# Antibody contacts on a bacterial DUF951 domain-containing protein

The antibody Fv covered a face of this bacterial DUF951 domain-containing protein made of strands and adjoining loops, where valines, a leucine and glycines lay among several arginines. Structures and outcomes here were all computed, and nothing was measured.

Target sequence: MGILPVQVGDYVMLRKPHACGENRWQVVRLGADVGLVCARCQRRILMPRDEFDRRLRRRLPEERQEGETSGD

Starting Fv: VH: QVQLVQSGAEVKKPGASVKVSCKASGYTSTEYFIHWVRQAPGQGLEWMGYIVSQVNLKNYHQNFKDRVTMTRDTSISTAYMELSRLRSDDTAVYYCARDDLFTEIEGFFDPWGQGTTVTVSS VL: DIVMSQSPSSLSASVGDRVTITCKSSQSITRDDDGKNVLAWYQQKPGKSPKLLIYWASTRLSGVPDRFSGSGSGTDFTLTISSLQPEDFATYYCQQKLNGTTFGQGTKLEIK

In silico complex, binder last:
């Protein structure tokens, strides 16, 4: 099976969530480095493409334009 | 180098909508957030939301979620904030502000636009 | 929302004075994964837009005079102006960005 292509704007999950507990990341840069922004806390990371490919758990289904909020 | 230039002052009646523009110039990077912050007369700063310049990622504060729409036109490096169903307490100066994605100052606002005064009165 | 409380709300001082403004968050704004304090200070003069002075609680933006300094961690933060100049009379805001974005209510610094 081939790896599904990831595009700028896609939401992905990584193998482990980061400290804020959220594991949805939006891809904002693709190249030699992959840029990601956490959907909850806006934490931003850059990682080498090879590292991203190893840490990627899955690409998520199309998200709503605005992230979901808990609260009302 | 980077400057944010906003559209001019607006006077509106209750129930109308306003659309404020924010044009970025003097830049080469497309990887930034545009945040919108408003300030009522004599009051502090109130964050409204953001849009990411290069992707269709948006996030609105719950207080504005049902009335605000943030959009962008990347061909002219311009972000927009539209606020609908205006009330008199929406009278404020509306600022756009830049938040660079992958720089040392990530998450903090530099620069700010000059502000757009919106007056809502009958 | 994380509430940011500044004190004092206003303050009168003379040129040359040392001024301290405090900002307290309703919960820690230290980011767990790298230990950074996700707090900034902005200056706003009447009729003008805010300008960033300090980010990561203590890092001065390039071009900001060194009489401005920031300190603190967790929930308690301080902006200090070591020797006030005439151009420093303004309103100062703290901002957290650990969870959402919220500003303090502002501290107005007036000439005595």
């Amino acid at each position: 099976m081939g790896i599904l292509p990831v595009q700028v704007g896609d939401y992905v999950m990584l193998r482990k969530p980061h400290a804020c507990g959220e594991n949805r990341w939006q891809v904002v840069r693709l190249g030699a480095d992959v840029g990601l922004v956490c959907a909850r806390c806006q934490r931003r990371i850059l990682m080498p493409r090879d590292e991203f490919d190893r840490r990627l758990r899955r690409r998520l289904p199309e998200e709503r334009q605005e992230g979901e909020t808990s609260g009302d | 180098q980077v400057q944010l230039v906003q559209s001019g002052a607006e006077v509106k009646k209750p129930g109308a909508s306003v659309k404020v523009s924010c044009k970025a110039s003097g830049y080469t990077s497309t990887e930034y957030f545009i945040h919108w912050v408003r300030q009522a007369p004599g009051q502090g700063l109130e964050w409204m939301g953001y849009i990411v310049s290069q992707v269709n990622l948006k996030n609105y504060h719950q207080n504005f979620k049902d009335r605000v729409t943030m959009t962008r036109d990347t061909s002219i490096s311009t972000a927009y904030m539209e606020l609908s169903r205006l009330r008199s307490d929406d009278t404020a100066v509306y600022y756009c502000a830049r938040d660079d994605l992958f720089t040392e100052i990530e998450g903090f606002f530099d620069p700010w636009g000059q502000g757009t005064t919106v007056t809502v009165s009958s | 929302d994380i509430v940011m409380s500044q004190s004092p709300s206003s303050l009168s001082a003379s040129v040359g004075d040392r001024v301290t403004i405090t900002c307290k968050s309703s919960q820690s704004i230290t980011r767990d994964d790298d230990g950074k304090n996700v707090l900034a200070w902005y200056q706003q003069k009447p009729g003008k837009s805010p300008k960033l002075l300090i980010y990561w609680a203590s890092t001065r933006l390039s071009g900001v005079p060194d009489r401005f300094s920031g300190s603190g961690s967790g929930t308690d933060f301080t902006l200090t102006i070591s020797s006030l100049q005439p151009e420093d009379f303004a309103t100062y805001y703290c901002q957290q960005k650990l969870n959402g974005t919220t500003f303090g209510q502002g501290t107005k610094l007036e000439i005595k």

Numbering is sequential along each chain. Every round applied a pair of swaps to the best design so far, so each outcome belonged to the pair.

## The arginines and neighboring strands

Round 1 combined heavy Y50F, at a tyrosine against target Q42, with light R31Q, at an arginine beside the like-charged target R43. The calculation was indifferent, and the starting design stayed. Both new residues kept those neighbors, so relieving the apparent repulsion brought no net benefit in this pairing.

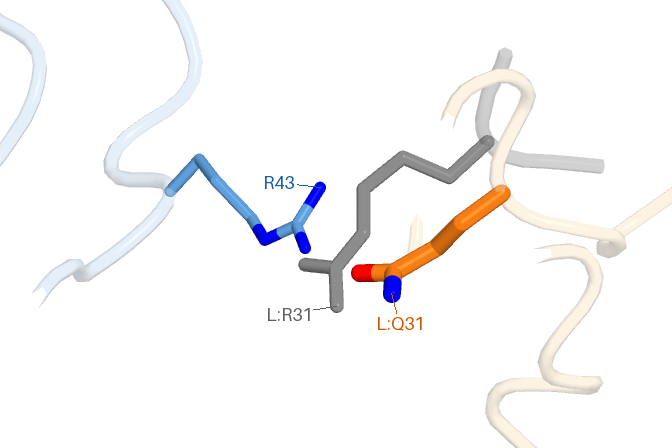
Light R31Q beside target R43, with the old side chain gray, the new one orange and the target blue. The close-ups each come from a single predicted structure, whose polar contacts are dashed; the discussion ignores those that don't recur across predictions.

In round 2, heavy F33D replaced a ring lying on target R44, and heavy N59H changed a residue that grazed target Q42. The pair was disfavored by the calculation. No reliable pose emerged; an acid may have been a poor substitute for the ring, even beside an arginine.

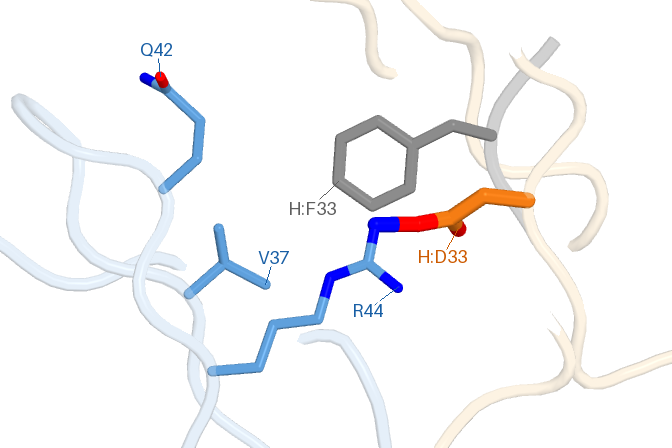
Heavy F33D with target V37, Q42 and R44.

Heavy D99N and light D33F, in round 3, replaced aspartates that formed salt bridges with target R44 and R43, respectively. The modelled interface deteriorated. The binder's placement became uncertain, plausibly because neutral side chains could not balance those arginines.

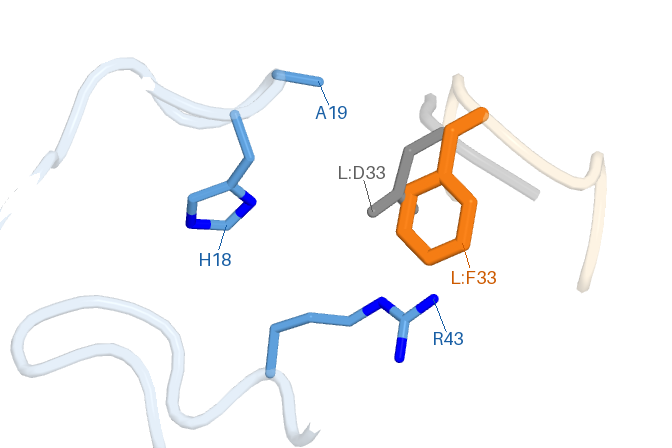
Light D33F, overlaid on the earlier pose, with target H18, A19 and R43.

Round 4 made heavy V55T and light D32E, where the old residues touched target V8 and A19, respectively. The calculation favored the pair, and both were kept. In a shifted pose, heavy T55 met target G9, Q26 and V28 and hydrogen-bonded to Q26, while light E32 stayed on target A19. Threonine adds a hydroxyl to a valine-like shape, which probably suited this partly polar spot.

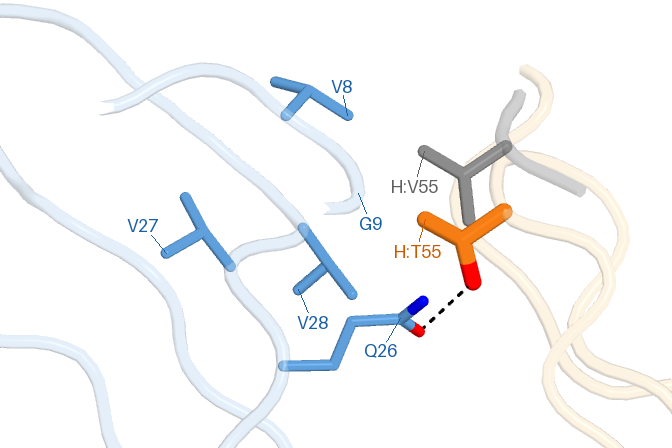
Heavy V55T among target V8, G9, Q26 and V28.

## Around target Q26 and R44

Round 5 paired heavy L57I, at a leucine resting on target Q26, with light K97S, at a lysine near the positive target R44. The modelled interface deteriorated sharply. With no dependable pose, contacts could not explain why.

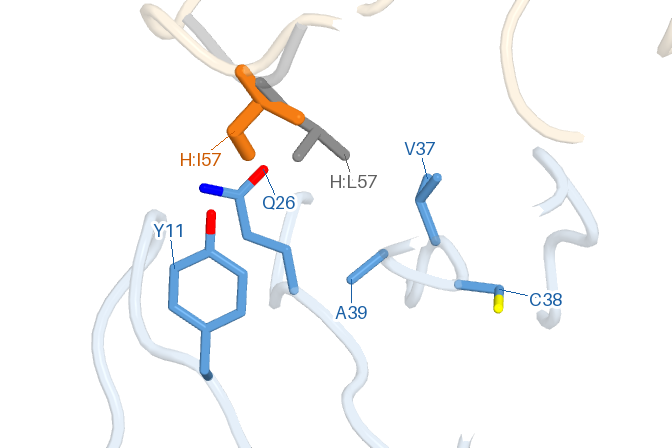
Heavy L57I, overlaid on the earlier pose, near target Y11, Q26 and A39.

The same leucine on target Q26 changed in round 6 through heavy L57M, alongside heavy L101D at a contact with target V28. This variant was strongly disfavored. Its pose was unresolved, though putting a charge against a nonpolar valine could have been costly.

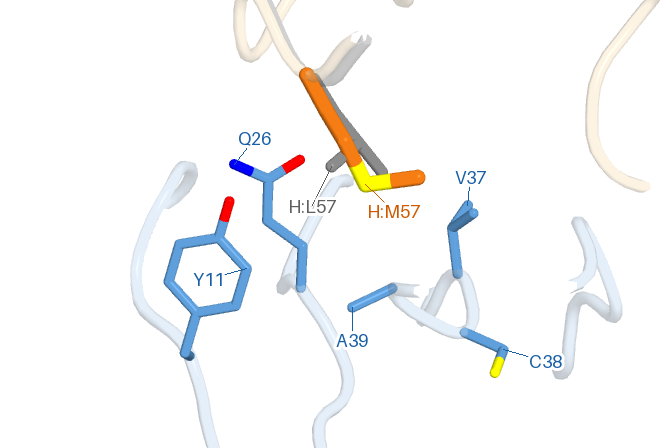
Heavy L57M, overlaid on the earlier pose, near target Y11, Q26 and A39.

Round 7 tried heavy E31D, shortening an acid paired with target R29, and heavy F33Y, adding a hydroxyl to the ring then touching target V37, Q42 and R44. The calculation disfavored them. It found no reliable placement, suggesting that the acid's reach or the ring's fit was sensitive even to conservative changes.

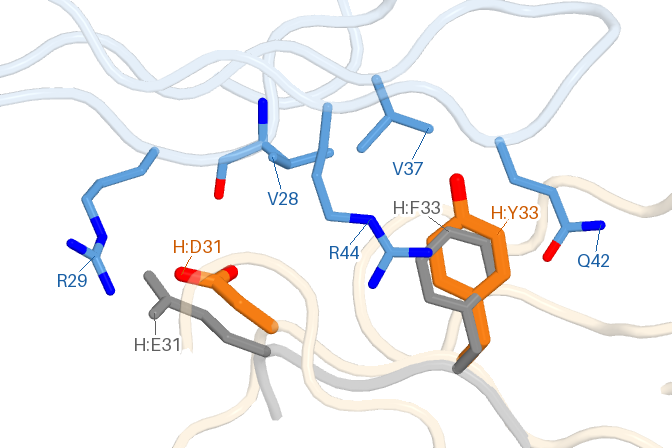
Heavy F33Y and E31D, overlaid on the earlier pose, with target R29, V37, Q42 and R44.

In round 8, heavy L57Y replaced the leucine on target Q26, and light K97S removed the charge near target R44. The modelled interface deteriorated. Heavy Y57 hydrogen-bonded to the backbone of target A39 and reached target Q65, while light S97 only brushed target Q42. Losing the leucine's contact, and a backbone hydrogen bond between heavy D100 and target R44, may have outweighed the gains.

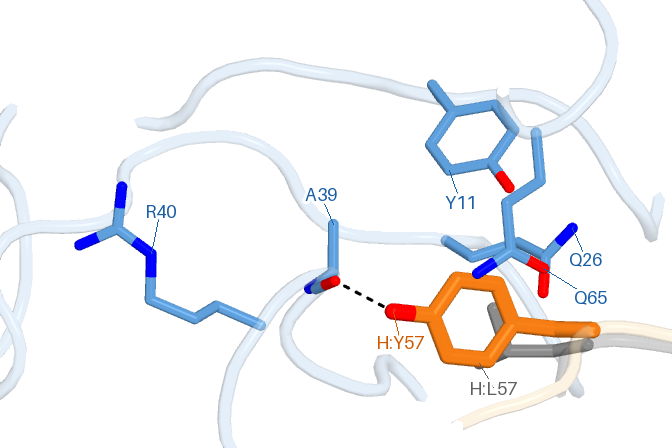
Heavy L57Y with target Q26, A39 and Q65, the old binder overlaid on the new pose.

Round 9 brought heavy D99F, at the salt bridge to target R44, and heavy L101H, at the contact with target V28. The calculation strongly disfavored the result. No trustworthy pose remained, as in rounds 3 and 6, consistent with a need for the acid, the leucine or both.

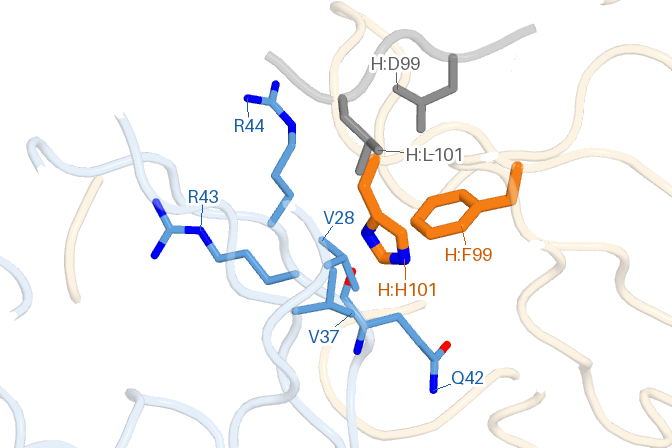
Heavy L101H and D99F with target V28, V37 and R44.

Heavy L57H and E106D followed in round 10. The leucine had touched target Q26, while the glutamate bridged to target R43 and lay against R44. The modelled interface improved, and both swaps were carried forward. Heavy H57 kept the contact with target Q26, added A39 and hydrogen-bonded to Y11; heavy D106 moved its salt bridge to target R44. A compact polar ring and a shorter acid may each have fitted better. The heavy D100 hydrogen bond disappeared here too, so its loss alone was unlikely to explain round 8.

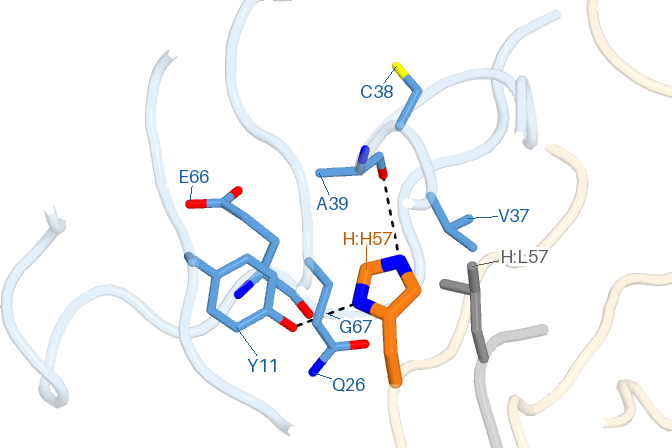
Heavy L57H with target Y11, Q26 and A39.

## The valine patch and target C41

Round 11 introduced heavy V52I and Q54I. The valine had only skimmed target V28, and the glutamine had hydrogen-bonded to that residue's backbone. Favored by the calculation, this became the best design so far. Heavy I52 reached target V37, heavy I54 lay on target V8, and heavy H57 settled against target Y11. Covering nonpolar surface apparently repaid the lost hydrogen bond.

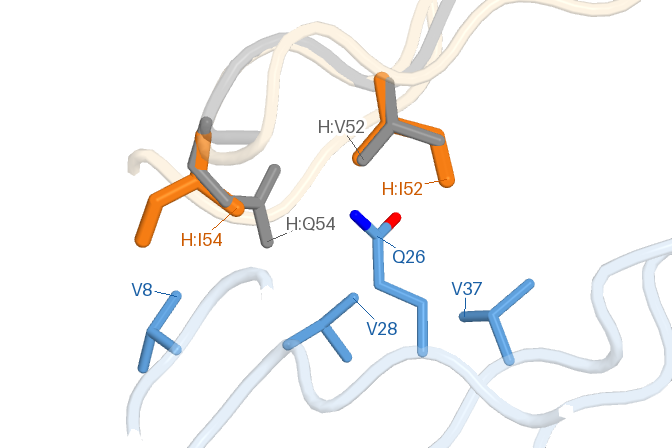
Heavy V52I and Q54I with target V8, V28 and V37.

In round 12, heavy S53I changed a residue with no consistent target contact, and light G100L added a side chain at the fringe of target C41 and Q42. The modelled interface improved, and both were retained. Light L100 rested on target C41 and made a backbone hydrogen bond with target Q42, a plausible source of the gain. Heavy I53 still lacked a steady partner but may have helped position heavy I54, which now also touched target V28.

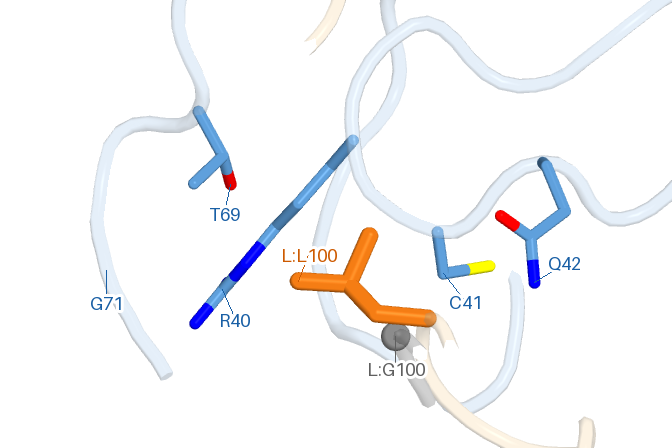
Light G100L beside target R40, C41 and Q42.

## The strand face from target Q26 to L46

Round 13 combined heavy F102R with light R31K. The phenylalanine had spread across target V28, R29, G35, R44, I45 and L46, and the light-chain arginine had lain against target R43. The modelled interface deteriorated severely. Heavy R102 lost that broad contact and sat near the like-charged target R29, while light K31 had no stable contact. Lost packing and repulsion were both likely contributors.

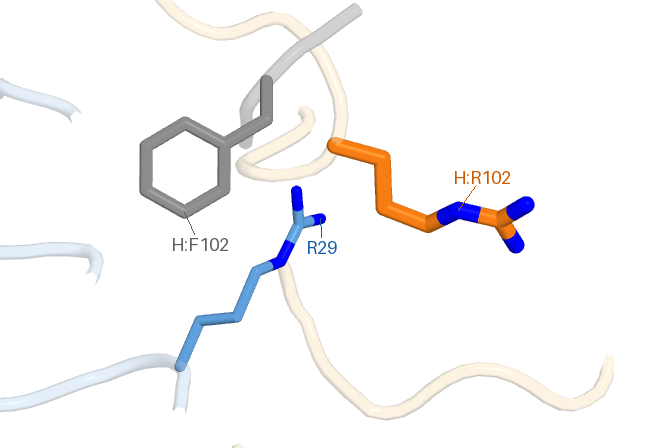
Heavy F102R near target R29, the old binder overlaid on the new pose.

Round 14 made heavy T55L and N59L, at residues hydrogen-bonded to target Q26 and the backbone of target R40, respectively. The calculation disfavored the pair. Both bonds vanished, as did the one from heavy H57 to target Y11, although heavy L55 still touched target Q26 and V28. These sites seemed to call for small polar groups more than nonpolar bulk.

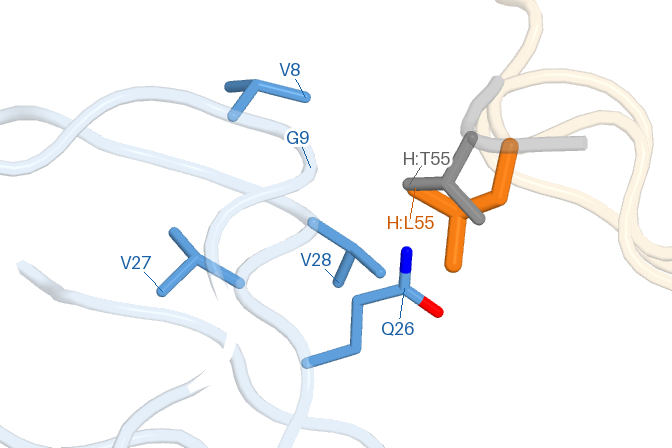
Heavy T55L with target G9, Q26 and V28.

In round 15, heavy H57N replaced the histidine then hydrogen-bonded to target Y11 and Q65, and heavy F102I replaced the ring spanning the strands around target G35. They were heavily disfavored. Heavy N57 held on to target Y11 and Q26 but lost A39 and Q65, and heavy I102 retained only target L46. The smaller side chains probably covered too little surface.

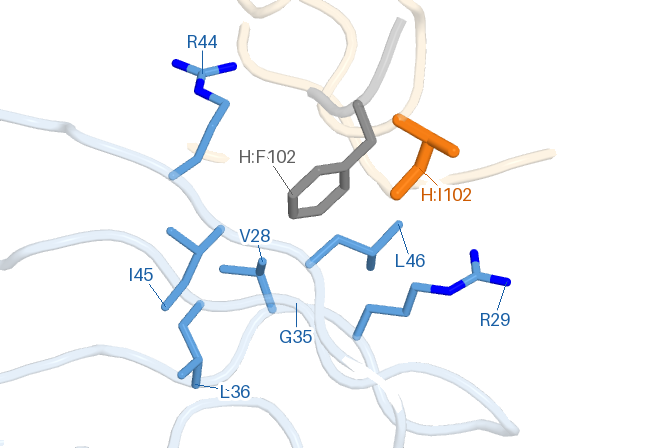
Heavy F102I with target V28, R29, G35, R44 and L46.

Round 16 changed that same ring through heavy F102L, together with light L100H at the leucine on target C41. The modelled interface deteriorated. Heavy L102 kept target R29, G35 and L46 but gave up V28, R44 and I45; light H100 preserved the backbone bond with target Q42 but left C41. Leucine appeared to replace the flat aromatic ring only in part.

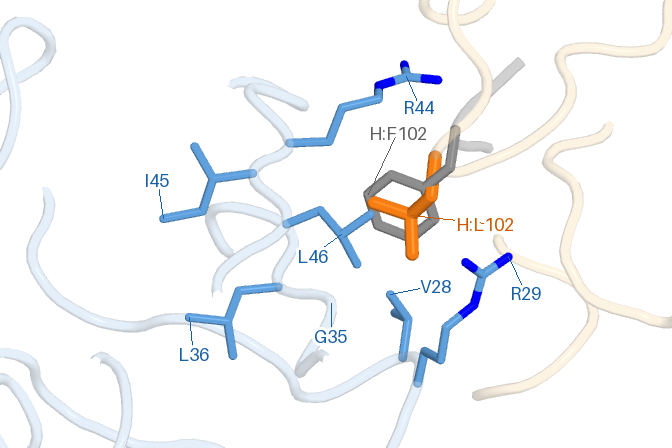
Heavy F102L with target V28, R29, G35, R44 and L46.

## Beside target Q42 and R44

Heavy H35T and L101W made up round 17, altering a histidine that grazed target Q42 and a leucine against target V28 and R44. The calculation disfavored them by a wide margin. Heavy W101 kept the same partners, and heavy T35 had no lasting contact. Elsewhere, heavy I54 left target V28 and light L100 lost its bond with target Q42, perhaps because the changes in bulk disturbed neighboring loops.

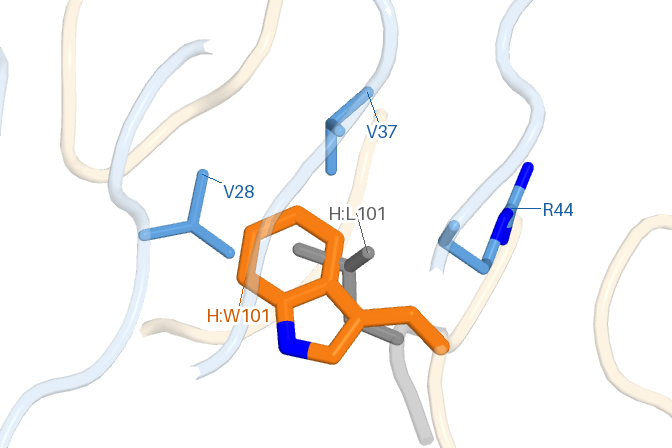
Heavy L101W with target V28, V37 and R44.

Round 18 joined heavy G107T, at a glycine in marginal contact with target R44, to light K97S, at the lysine near that arginine. The modelled interface improved, and both swaps were kept. Heavy T107 still only skimmed target R44, and light S97 brushed target Q42, so new contacts explained little. Relief of repulsion may have helped. If so, the accompanying heavy L57 swaps or the earlier background masked that benefit in rounds 5 and 8.

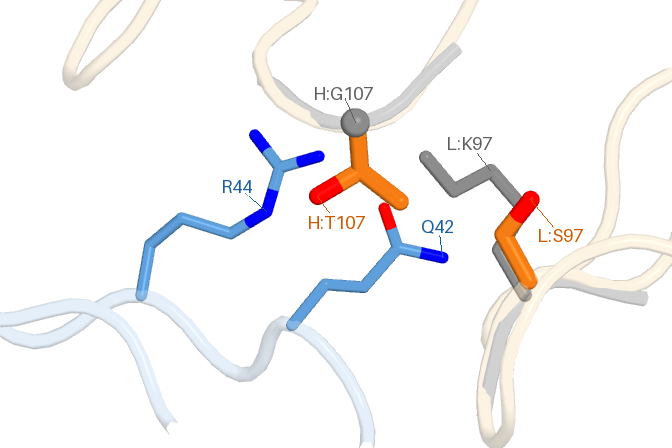
Light K97S and heavy G107T with target Q42 and R44.

## The whole interface

Round 18 gave the overall best design, which had a confidently predicted interface and was strongly favored over the start. It carried heavy V52I, S53I, Q54I, V55T, L57H, E106D and G107T, with light D32E, K97S and G100L.

Final Fv: VH: QVQLVQSGAEVKKPGASVKVSCKASGYTSTEYFIHWVRQAPGQGLEWMGYIIIITNHKNYHQNFKDRVTMTRDTSISTAYMELSRLRSDDTAVYYCARDDLFTEIDTFFDPWGQGTTVTVSS VL: DIVMSQSPSSLSASVGDRVTITCKSSQSITREDDGKNVLAWYQQKPGKSPKLLIYWASTRLSGVPDRFSGSGSGTDFTLTISSLQPEDFATYYCQQSLNLTTFGQGTKLEIK

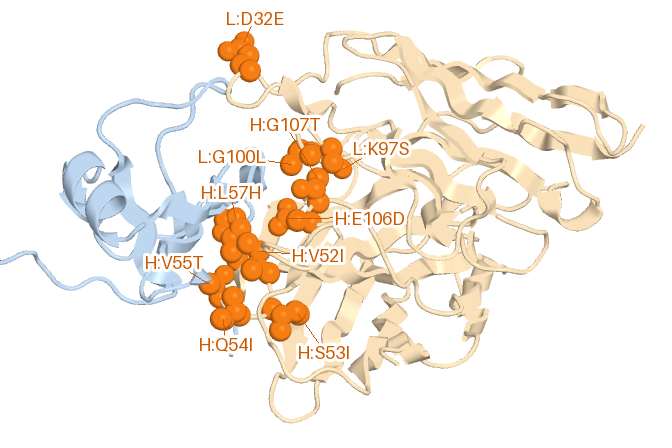
The final complex, with the target pale blue, the binder pale orange and side chains differing from the start as orange spheres.

The predictions favored a nonpolar center: a broad aromatic ring at heavy F102 across the strands, a medium-sized aliphatic chain at heavy L101, and heavy F33 against target V37 and R44. Heavy I52 and I54 extended this cover over the target's valines, and light L100 added a backbone hydrogen bond with target Q42.

Around that center, the favored designs placed compact hydrogen-bonding residues, with heavy T55 at target Q26, heavy H57 at target Y11 and heavy N59 at the backbone of target R40. Acids met the arginines: heavy E31 paired with target R29, light D33 with target R43, and heavy D99 and D106 with target R44.

Although no swap was tested alone, the predictions argued against neutralizing heavy D99 or light D33, replacing heavy F33 or F102, putting charge or a ring at heavy position 101, or trading the polar heavy T55 and N59 for leucines. They favored hydrophobic side chains where the target offered nonpolar surface, with its polar groups and arginines kept paired.